Minibinder variants against guanylate cyclase

The target is a guanylate cyclase from the Terrabacteria group, possibly a single domain of it.

Target sequence: MAKEVMDRKASDNEYLHKDFHFSMNVGLEFVRENYGRDGVVEYLKTFSSHYYAPLTQGLKEQGLSVLRDYFQKIYEIEKADCKIEYSEDLMTVAIHECPALKHFKKMKVTPSSLYILTTLTVYETICEGTPFAFECLEYDCATGKSVLKFFRRDLL

Starting binder, the first reference: GLSPEEYLEYLLKILKENADNSDDDTAEEIIEELDELYEEAVSNTDDEEDRKIFKKIYEIFKILVKVFF

Modelled complex:
């Protein structure tokens, strides 16, 4: 009773991103069904360019510390673990489990087969036009366990 | 008022109903309906966190409509 009610009450739920994750998955499935994989890529590039524009600008102006602070903030909100190794030229983010995929398992929602692109395409797009690039070193599709690398292009 | 889940279901219904519609003004008509539903959703709740969630859902689908419709 209380558990079921608490999942419905926004003021009791510090996981404010669950409806965002679910809504993104619903949108991605609509796009995949009607416009294919290329449609999903086009959508995510456009979405990232608008929704994450402040991160891209911060990368240009301040560098990787903007992403470090972003990952710390988001994973604190998600009550999830990520391990960040940071320098001004190189940052790796080790994610134990993707909070969105964890949420989908709990709610018995099947993630889009293309959900990985919310990591790959989005972060690649965030880095476009900045001194920094993105590479995904590891990604487990079942859990979203992953290692993300952000690095200054000219030094590598 | 609408819950974030009910809002999402309504937006998806609108997109599905228009998926085969190729009329030149379909995007503008969908966006007008999305805007109206968004304003109704945020005005009919006293929960600030729900308003933030409505805004995020709205942004996801508004961009989707602009890209594809």
């Amino acid at each position: 009773m209380a558990k079921e009610v608490m999942d419905r009450k926004a003021s009791d739920n510090e996981y404010l991103h669950k409806d965002f994750h679910f809504s993104m998955n619903v949108g991605l499935e609509f796009v995949r069904e009607n416009y294919g994989r290329d449609g999903v890529v086009e959508y995510l590039k456009t979405f990232s360019s608008h929704y994450y524009a402040p991160l891209t600008q911060g990368l240009k102006e301040q560098g990787l510390s903007v992403l470090r602070d972003y990952f710390q903030k988001i994973y604190e909100i998600e009550k999830a673990d990520c391990k960040i190794e940071y320098s001004e030229d190189l940052m790796t983010v080790a994610i134990h489990e993707c909070p969105a995929l964890k949420h989908f398992k709990k709610m018995k929602v099947t993630p889009s087969s293309l959900y990985i692109l919310t990591t790959l395409t989005v972060y690649e797009t965030i880095c476009e036009g900045t001194p920094f690039a993105f590479e995904c070193l590891e990604y487990d599709c079942a859990t979203g366990k992953s290692v993300l690398k952000f690095f200054r292009r000219d030094l590598l | 008022g609408l819950s974030p889940e009910e809002y999402l279901e309504y937006l998806l219904k609108i997109l599905k109903e228009n998926a085969d519609n190729s009329d030149d003004d379909t995007a503008e008509e969908i966006i007008e309906e999305l805007d109206e539903l968004y304003e109704e959703a945020v005005s009919n709740t006293d929960d600030e966190e729900d308003r933030k969630i409505f805004k995020k859902i709205y942004e996801i689908f508004k961009i989707l409509v602009k890209v594809f419709f």

All structures and binding effects here are computed, not measured.

1. The binder edits are Glu49Ser and Leu64Pro, both in helix 3. Glu49 grazes target Ala10 and Leu16, while Leu64 rests against Gly27, Phe30, Val31 and Tyr43. The predicted effect on binding is strongly unfavorable. Ser49 stays peripheral, and Pro64 keeps only target Tyr43. Proline probably strains the helix and underfills this hydrophobic site.

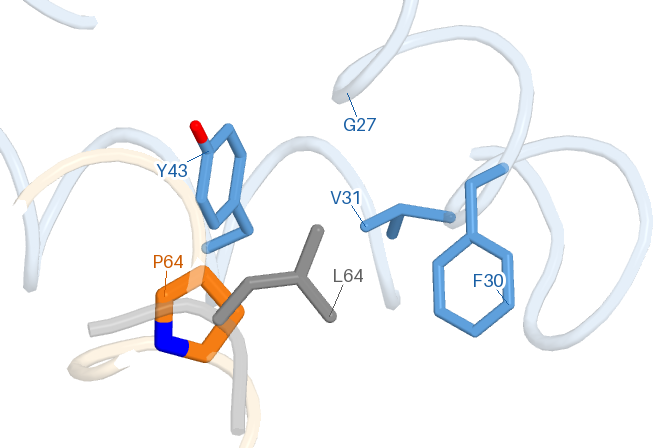
Leu64Pro with target Gly27, Phe30, Val31 and Tyr43, showing the old side chain in gray, the new in orange and the target in blue. These views use one predicted model apiece and draw its polar contacts as dashes; the description keeps to bonds found in a majority of the models.

2. Leu15Met changes a helix 1 residue lying against target Phe30, and Val67Asn a helix 3 residue against Glu42 and Thr46. Predicted affinity decreases sharply. Both keep their partners, and Asn67 adds a hydrogen bond to target Thr46, so the contacts do not explain the drop.

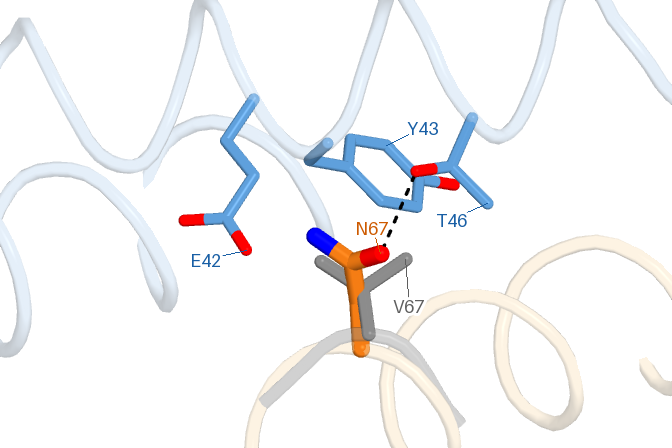
Val67Asn with target Glu42, Tyr43 and Thr46.

3. This variant combines Glu5Lys and Glu59Arg. Binder Glu5, in helix 1, brushes target Arg8, and Glu59, in helix 3, meets Tyr51. The interface is predicted to bind about as before. Lys5 has no lasting partner and Arg59 still meets target Tyr51, suggesting that neither negative charge is essential.

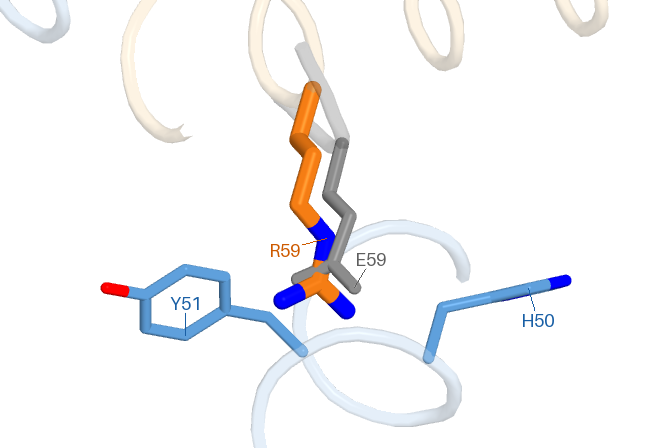
Glu59Arg with target His50 and Tyr51.

4. Leu8Phe enlarges a helix 1 residue set against target Phe22, Ser23 and Val26, while Asp47Thr alters a loop residue skimming Ala10 and Ser11. The computed call is strongly unfavorable. The binder cannot be placed reliably, perhaps because the ring is too bulky for this site.

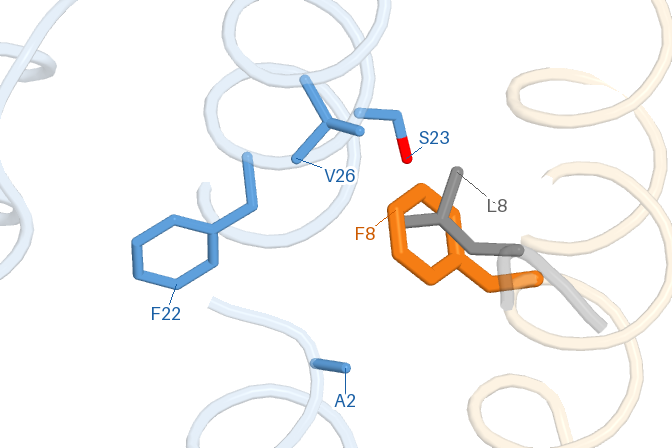
Leu8Phe with target Phe22, Ser23 and Val26.

5. Leu15Phe comes with Ile60Tyr. Binder Leu15 touches target Phe30, and Ile60, in helix 3, sits among Phe20, Ser23, Met24 and Phe47. Predicted affinity decreases. Phe15 keeps its partner and Tyr60 hydrogen-bonds to the target's Met24 backbone, but binder Leu64 loses target Gly27 and binder Phe69 loses target Phe30. The larger rings may push neighbors out of place.

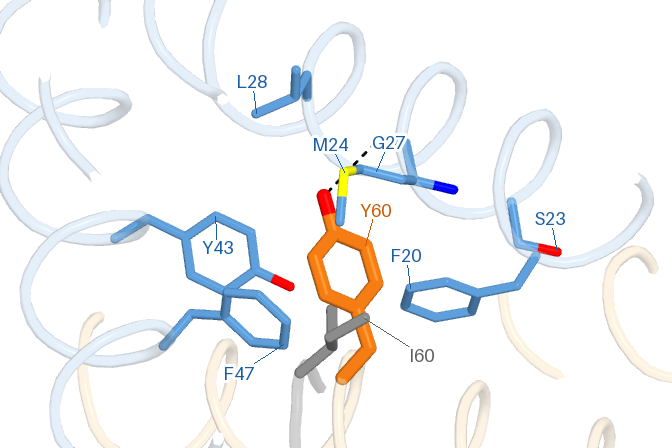
Ile60Tyr with target Phe20, Ser23, Met24 and Phe47.

6. The edits are Ala19Tyr and Phe68Val. Binder Ala19, in a loop, touches target Phe30, and Phe68, in helix 3, contacts Val31, Tyr35, Gly39 and Tyr43. The modelled interface binds far worse. The binder shifts, Tyr19 reaches target Asn34 and Tyr35 instead, and Val68 loses Gly39 and Tyr43. Valine is probably too short to replace the ring, though Tyr19 may also contribute.

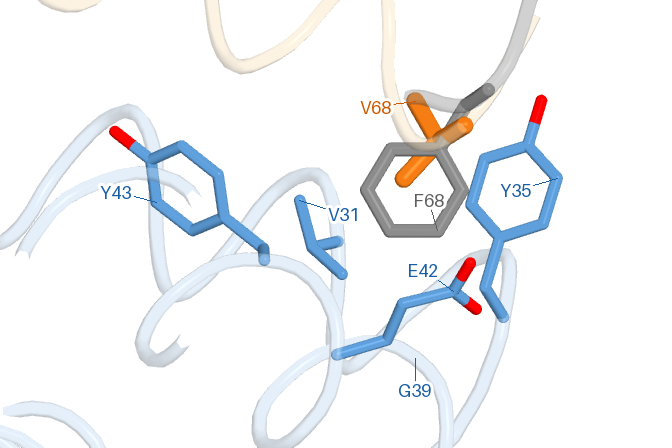
Phe68Val with target Val31, Tyr35, Gly39 and Tyr43.

7. Glu5Tyr replaces a light contact with target Arg8, and Leu64Pro again removes the leucine beside Gly27, Phe30, Val31 and Tyr43. The prediction is strongly unfavorable. No dependable binding arrangement emerges. Proline, shared with variant 1, is the likelier cause.

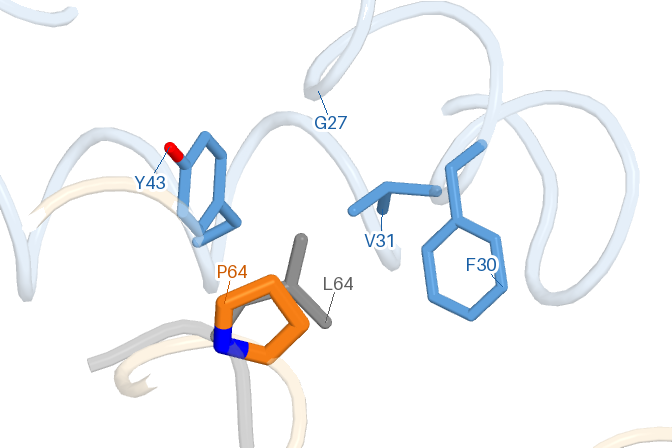
Leu64Pro with target Gly27, Phe30, Val31 and Tyr43.

8. Pro4Tyr changes a helix 1 residue touching target Asp19, and Phe68Glu replaces the ring among Val31, Tyr35, Gly39 and Tyr43. Expected affinity decreases. Tyr4 gains hydrogen bonds to target Asp19 and Ser23, but Glu68 only grazes Glu42. Losing the hydrophobic ring, with like charges now close, probably outweighs those bonds.

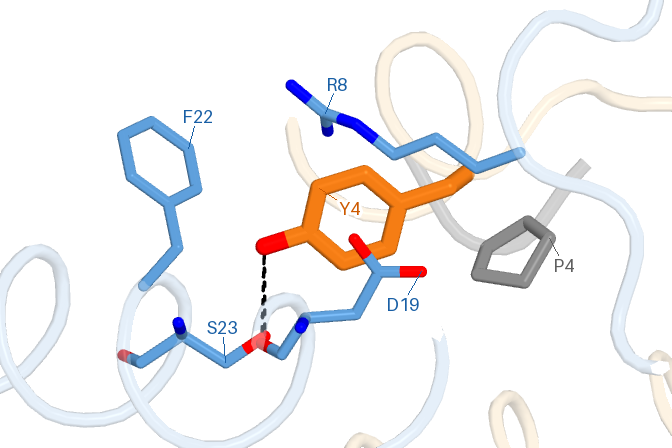
Pro4Tyr with target Asp19, Phe22 and Ser23.

9. This variant carries Glu5Met, Ile57Leu, Glu59Tyr and Phe69Tyr. Binder Glu5 and Ile57 (helix 3) lightly touch target Arg8 and Ser23 respectively, Glu59 meets Tyr51, and the terminal Phe69 meets Phe30. Binding is predicted to be far worse. The binder's placement is uncertain, and no single edit can be blamed.

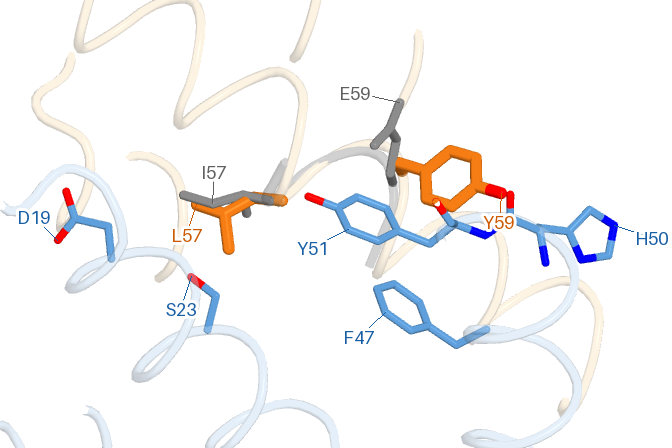
Glu59Tyr and Ile57Leu, overlaid on the reference complex, with target Ser23, Phe47 and Tyr51.

10. Leu64Arg and Phe68Val alter helix 3 neighbors that both contact target Val31 and Tyr43. The computed call is strongly unfavorable. No trustworthy complex results, plausibly because a charge enters a hydrophobic site just as the adjacent ring is removed.

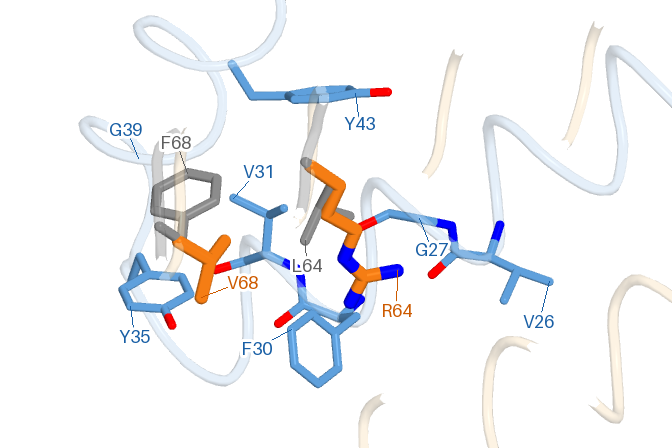
Leu64Arg and Phe68Val, overlaid on the reference complex, with target Phe30, Val31, Tyr35 and Tyr43.

11. Leu8Lys changes the residue against target Phe22, Ser23 and Val26, and Asp47Glu lengthens the one near Ala10 and Ser11. Predicted affinity falls steeply. The binder again lacks a reliable placement. A long, charged side chain may fit poorly at position 8, although position 47 also changes both here and in variant 4.

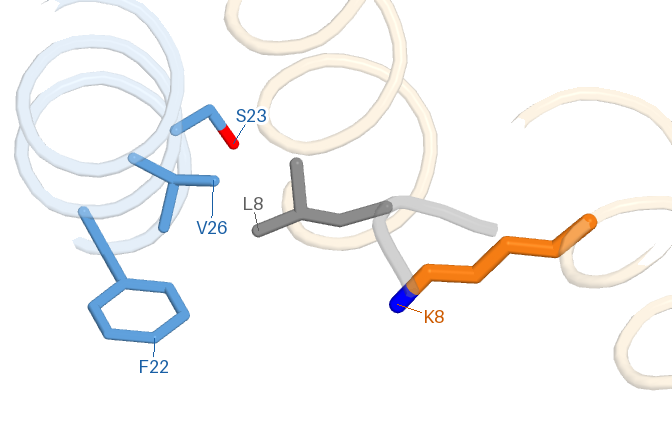
Leu8Lys, overlaid on the reference complex, with target Phe22, Ser23 and Val26.

12. Lys56Asp and Glu59Phe change helix 3 residues touching target Phe20 and Tyr51 respectively. The interface is predicted to bind better, and this variant becomes the reference. Asp56 keeps target Phe20 and hydrogen-bonds to Tyr51, while Phe59 nestles among Val5, Met6, Arg8, Phe47, His50 and Tyr51. The ring likely fills a largely nonpolar pocket, though the similar Tyr59 does not rescue variant 9 and Asp56 may share the credit.

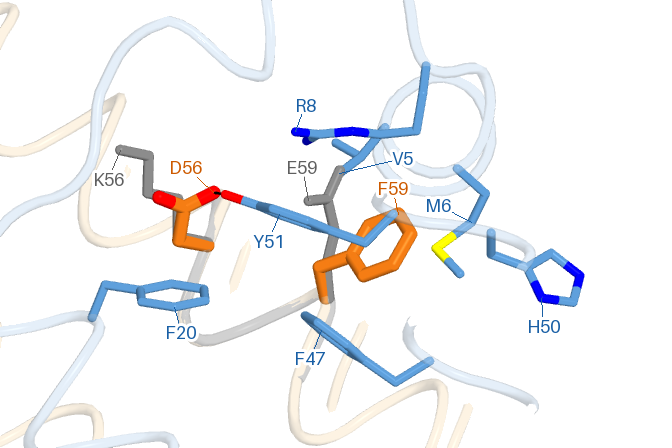
Lys56Asp and Glu59Phe with target Val5, Met6, Phe20, Phe47 and Tyr51.

13. The edits are Leu8Thr and Glu49Asp. Binder Leu8 lies against target Phe22, Ser23 and Val26, and Glu49 now hydrogen-bonds to Tyr15. The computed call is favorable, and both edits enter the reference. Thr8 keeps the leucine's partners and adds a hydrogen bond to target Ser23, while Asp49 only brushes Tyr15. A compact hydroxyl-bearing residue may suit position 8 where phenylalanine and lysine are too large.

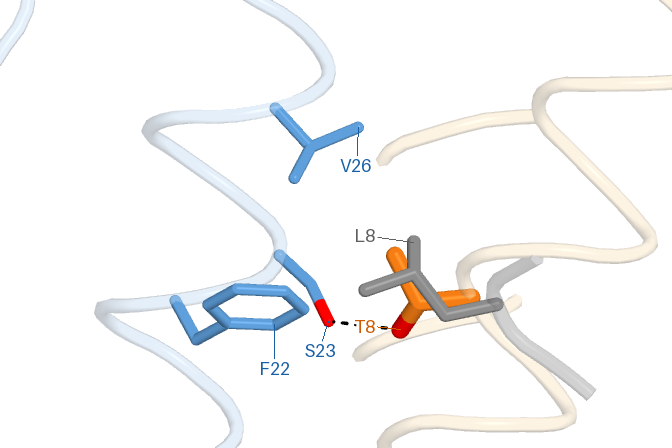
Leu8Thr with target Phe22, Ser23 and Val26.

14. Lys52Ile changes a helix 3 residue touching target Tyr15, and Leu64Ile reshapes the one against Gly27, Phe30, Val31 and Tyr43. Predicted affinity is roughly maintained, so the reference stays. Ile52 makes no stable contact, but Ile64 keeps all the leucine's partners. That site appears to accept an aliphatic side chain of equal size.

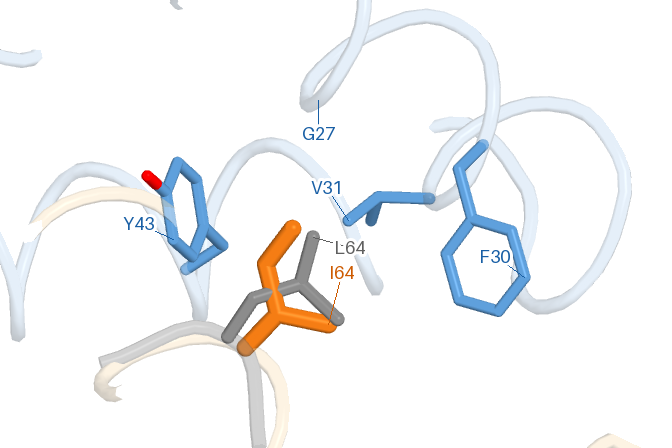
Leu64Ile with target Gly27, Phe30, Val31 and Tyr43.

15. This variant combines Leu12Asp, Ala19Val, Asp49Thr and Ile53Ser. Binder Leu12, in helix 1, touches target Val26 and Phe30, Ala19 touches Phe30, Asp49 grazes Tyr15, and Ile53, in helix 3, meets His17 and Asp19. The modelled interface binds better, and all these edits join the reference. Binder Asp12 keeps only target Val26, and Thr49 has no regular partner. Val19 adds target Asn34, and Ser53 hydrogen-bonds to target Asp19. These gains may explain the result, but neither is tested alone.

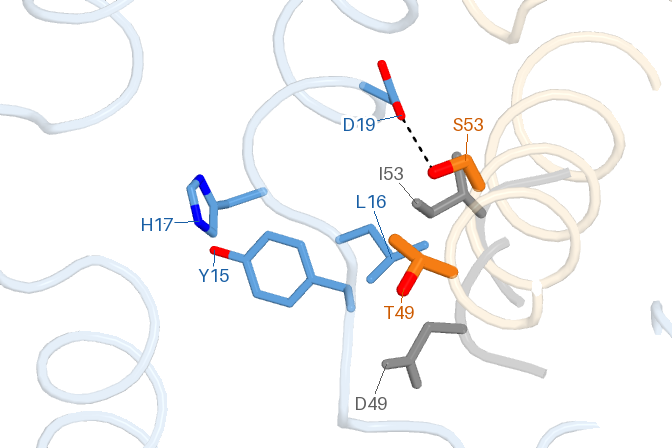
Ile53Ser and Asp49Thr with target Tyr15, His17 and Asp19.

16. Glu39Phe changes a helix 2 residue skimming target Met1 and Ala2, and Ile60Phe enlarges the one among Phe20, Ser23, Met24 and Phe47. The prediction is unfavorable. Phe39 finds no consistent partner. Phe60 keeps its contacts, but binder Thr8 loses its hydrogen bond to target Ser23. As in variant 5, a ring at position 60 may crowd the interface.

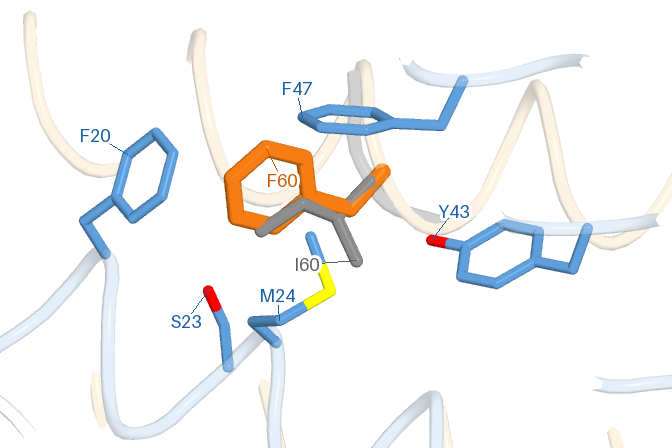
Ile60Phe with target Phe20, Ser23, Met24 and Phe47.

17. Tyr38Met, in helix 2, and Tyr58Phe, in helix 3, replace tyrosines that both touch target Ala2 and Val5. Expected affinity is about unchanged, and the reference is kept. Neither replacement stays in contact, and binder Lys55 loses its salt bridge to target Asp12. These edge contacts seem to contribute little.

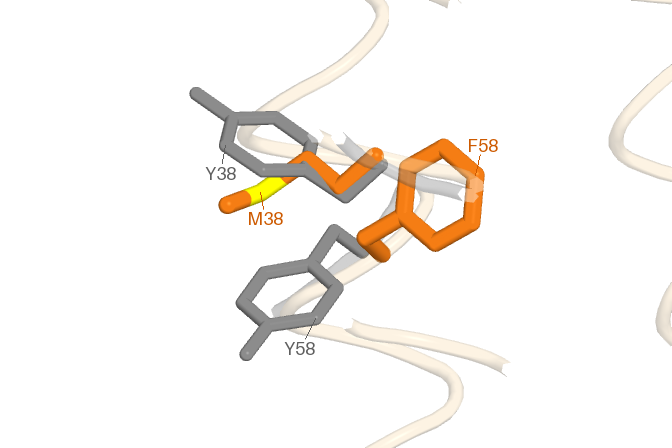
Tyr58Phe and Tyr38Met, with no target residue close enough to be drawn.

18. Phe59Glu takes the ring from the pocket around target Met6, Phe47 and Tyr51, and Leu64Tyr adds one beside Gly27, Phe30, Val31 and Tyr43. Binding is predicted to be far worse. Glu59 retains only target Arg8, through a salt bridge. Tyr64 hydrogen-bonds to the target backbone at Gly27 and Leu28 but loses Phe30. The polar bonds apparently cannot replace the lost hydrophobic fit.

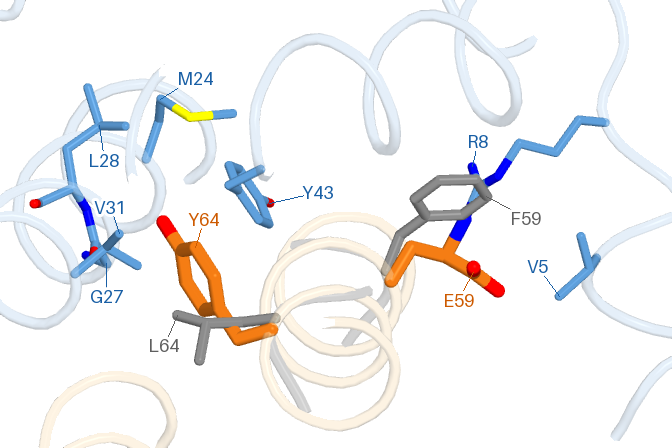
Leu64Tyr and Phe59Glu with target Arg8, Gly27, Leu28, Val31 and Tyr43.

19. Leu15Val shortens a residue on target Phe30, and Phe68Tyr adds a hydroxyl to the ring among Val31, Tyr35, Gly39 and Tyr43. The computed call is neutral, so neither edit is kept. Both hold their partners, and Tyr68 hydrogen-bonds to the target's Gly39 backbone, though binder Thr8 loses its bond to target Ser23. Keeping the ring appears to be what matters at position 68.

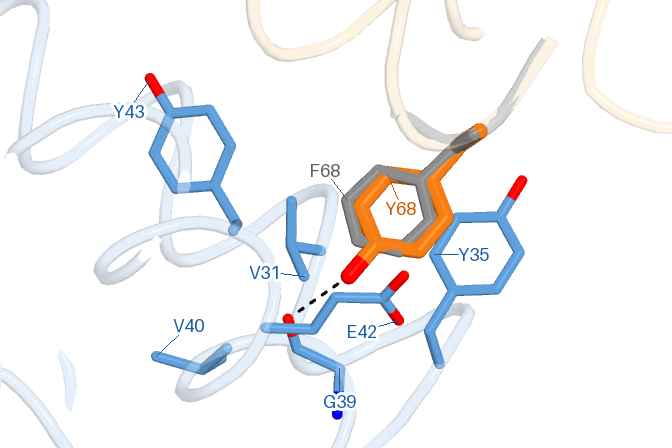
Phe68Tyr with target Val31, Tyr35, Gly39 and Tyr43.

The best design is variant 15, which builds on variants 12 and 13. It is predicted to bind far better than the starting binder, with a confidently modelled interface.

Final sequence: GLSPEEYTEYLDKILKENVDNSDDDTAEEIIEELDELYEEAVSNTDDETDRKSFKDIYFIFKILVKVFF

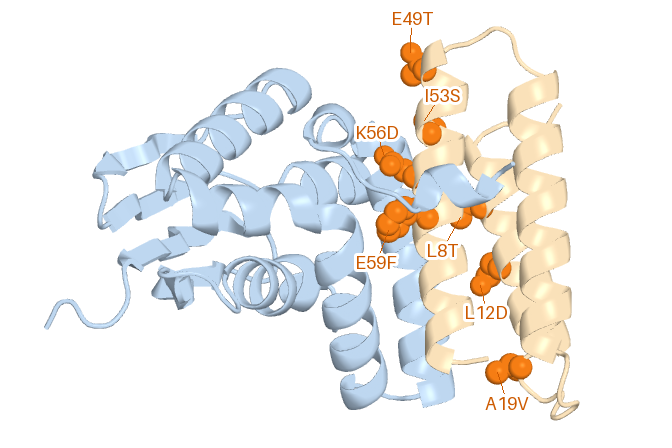
The final complex, with the target pale blue, the binder pale orange and side chains that differ from the start as orange spheres.

The predictions favor a hydrophobic face on binder helix 3, though every edit is tested alongside others. That face calls for phenylalanine at 59 near target Phe47 and Tyr51, isoleucine at 60 against Phe20 and Met24, leucine or isoleucine at 64 over Gly27 and Val31, and phenylalanine or tyrosine at 68 between Tyr35 and Tyr43. Binder Ile63 and Val67 extend it across target Thr46, while leucine or valine at 15 and valine at 19 cover target Phe30.

Around this core, the predictions favor short hydrogen-bonding residues: binder Thr8, Ser53 and Asp56, paired with target Ser23, Asp19 and Tyr51 respectively. They disfavor bulky or long charged residues at 8, rings at 60, proline, arginine or tyrosine at 64, and valine or glutamate at 68. A new polar bond is not expected to compensate for lost hydrophobic packing in the core.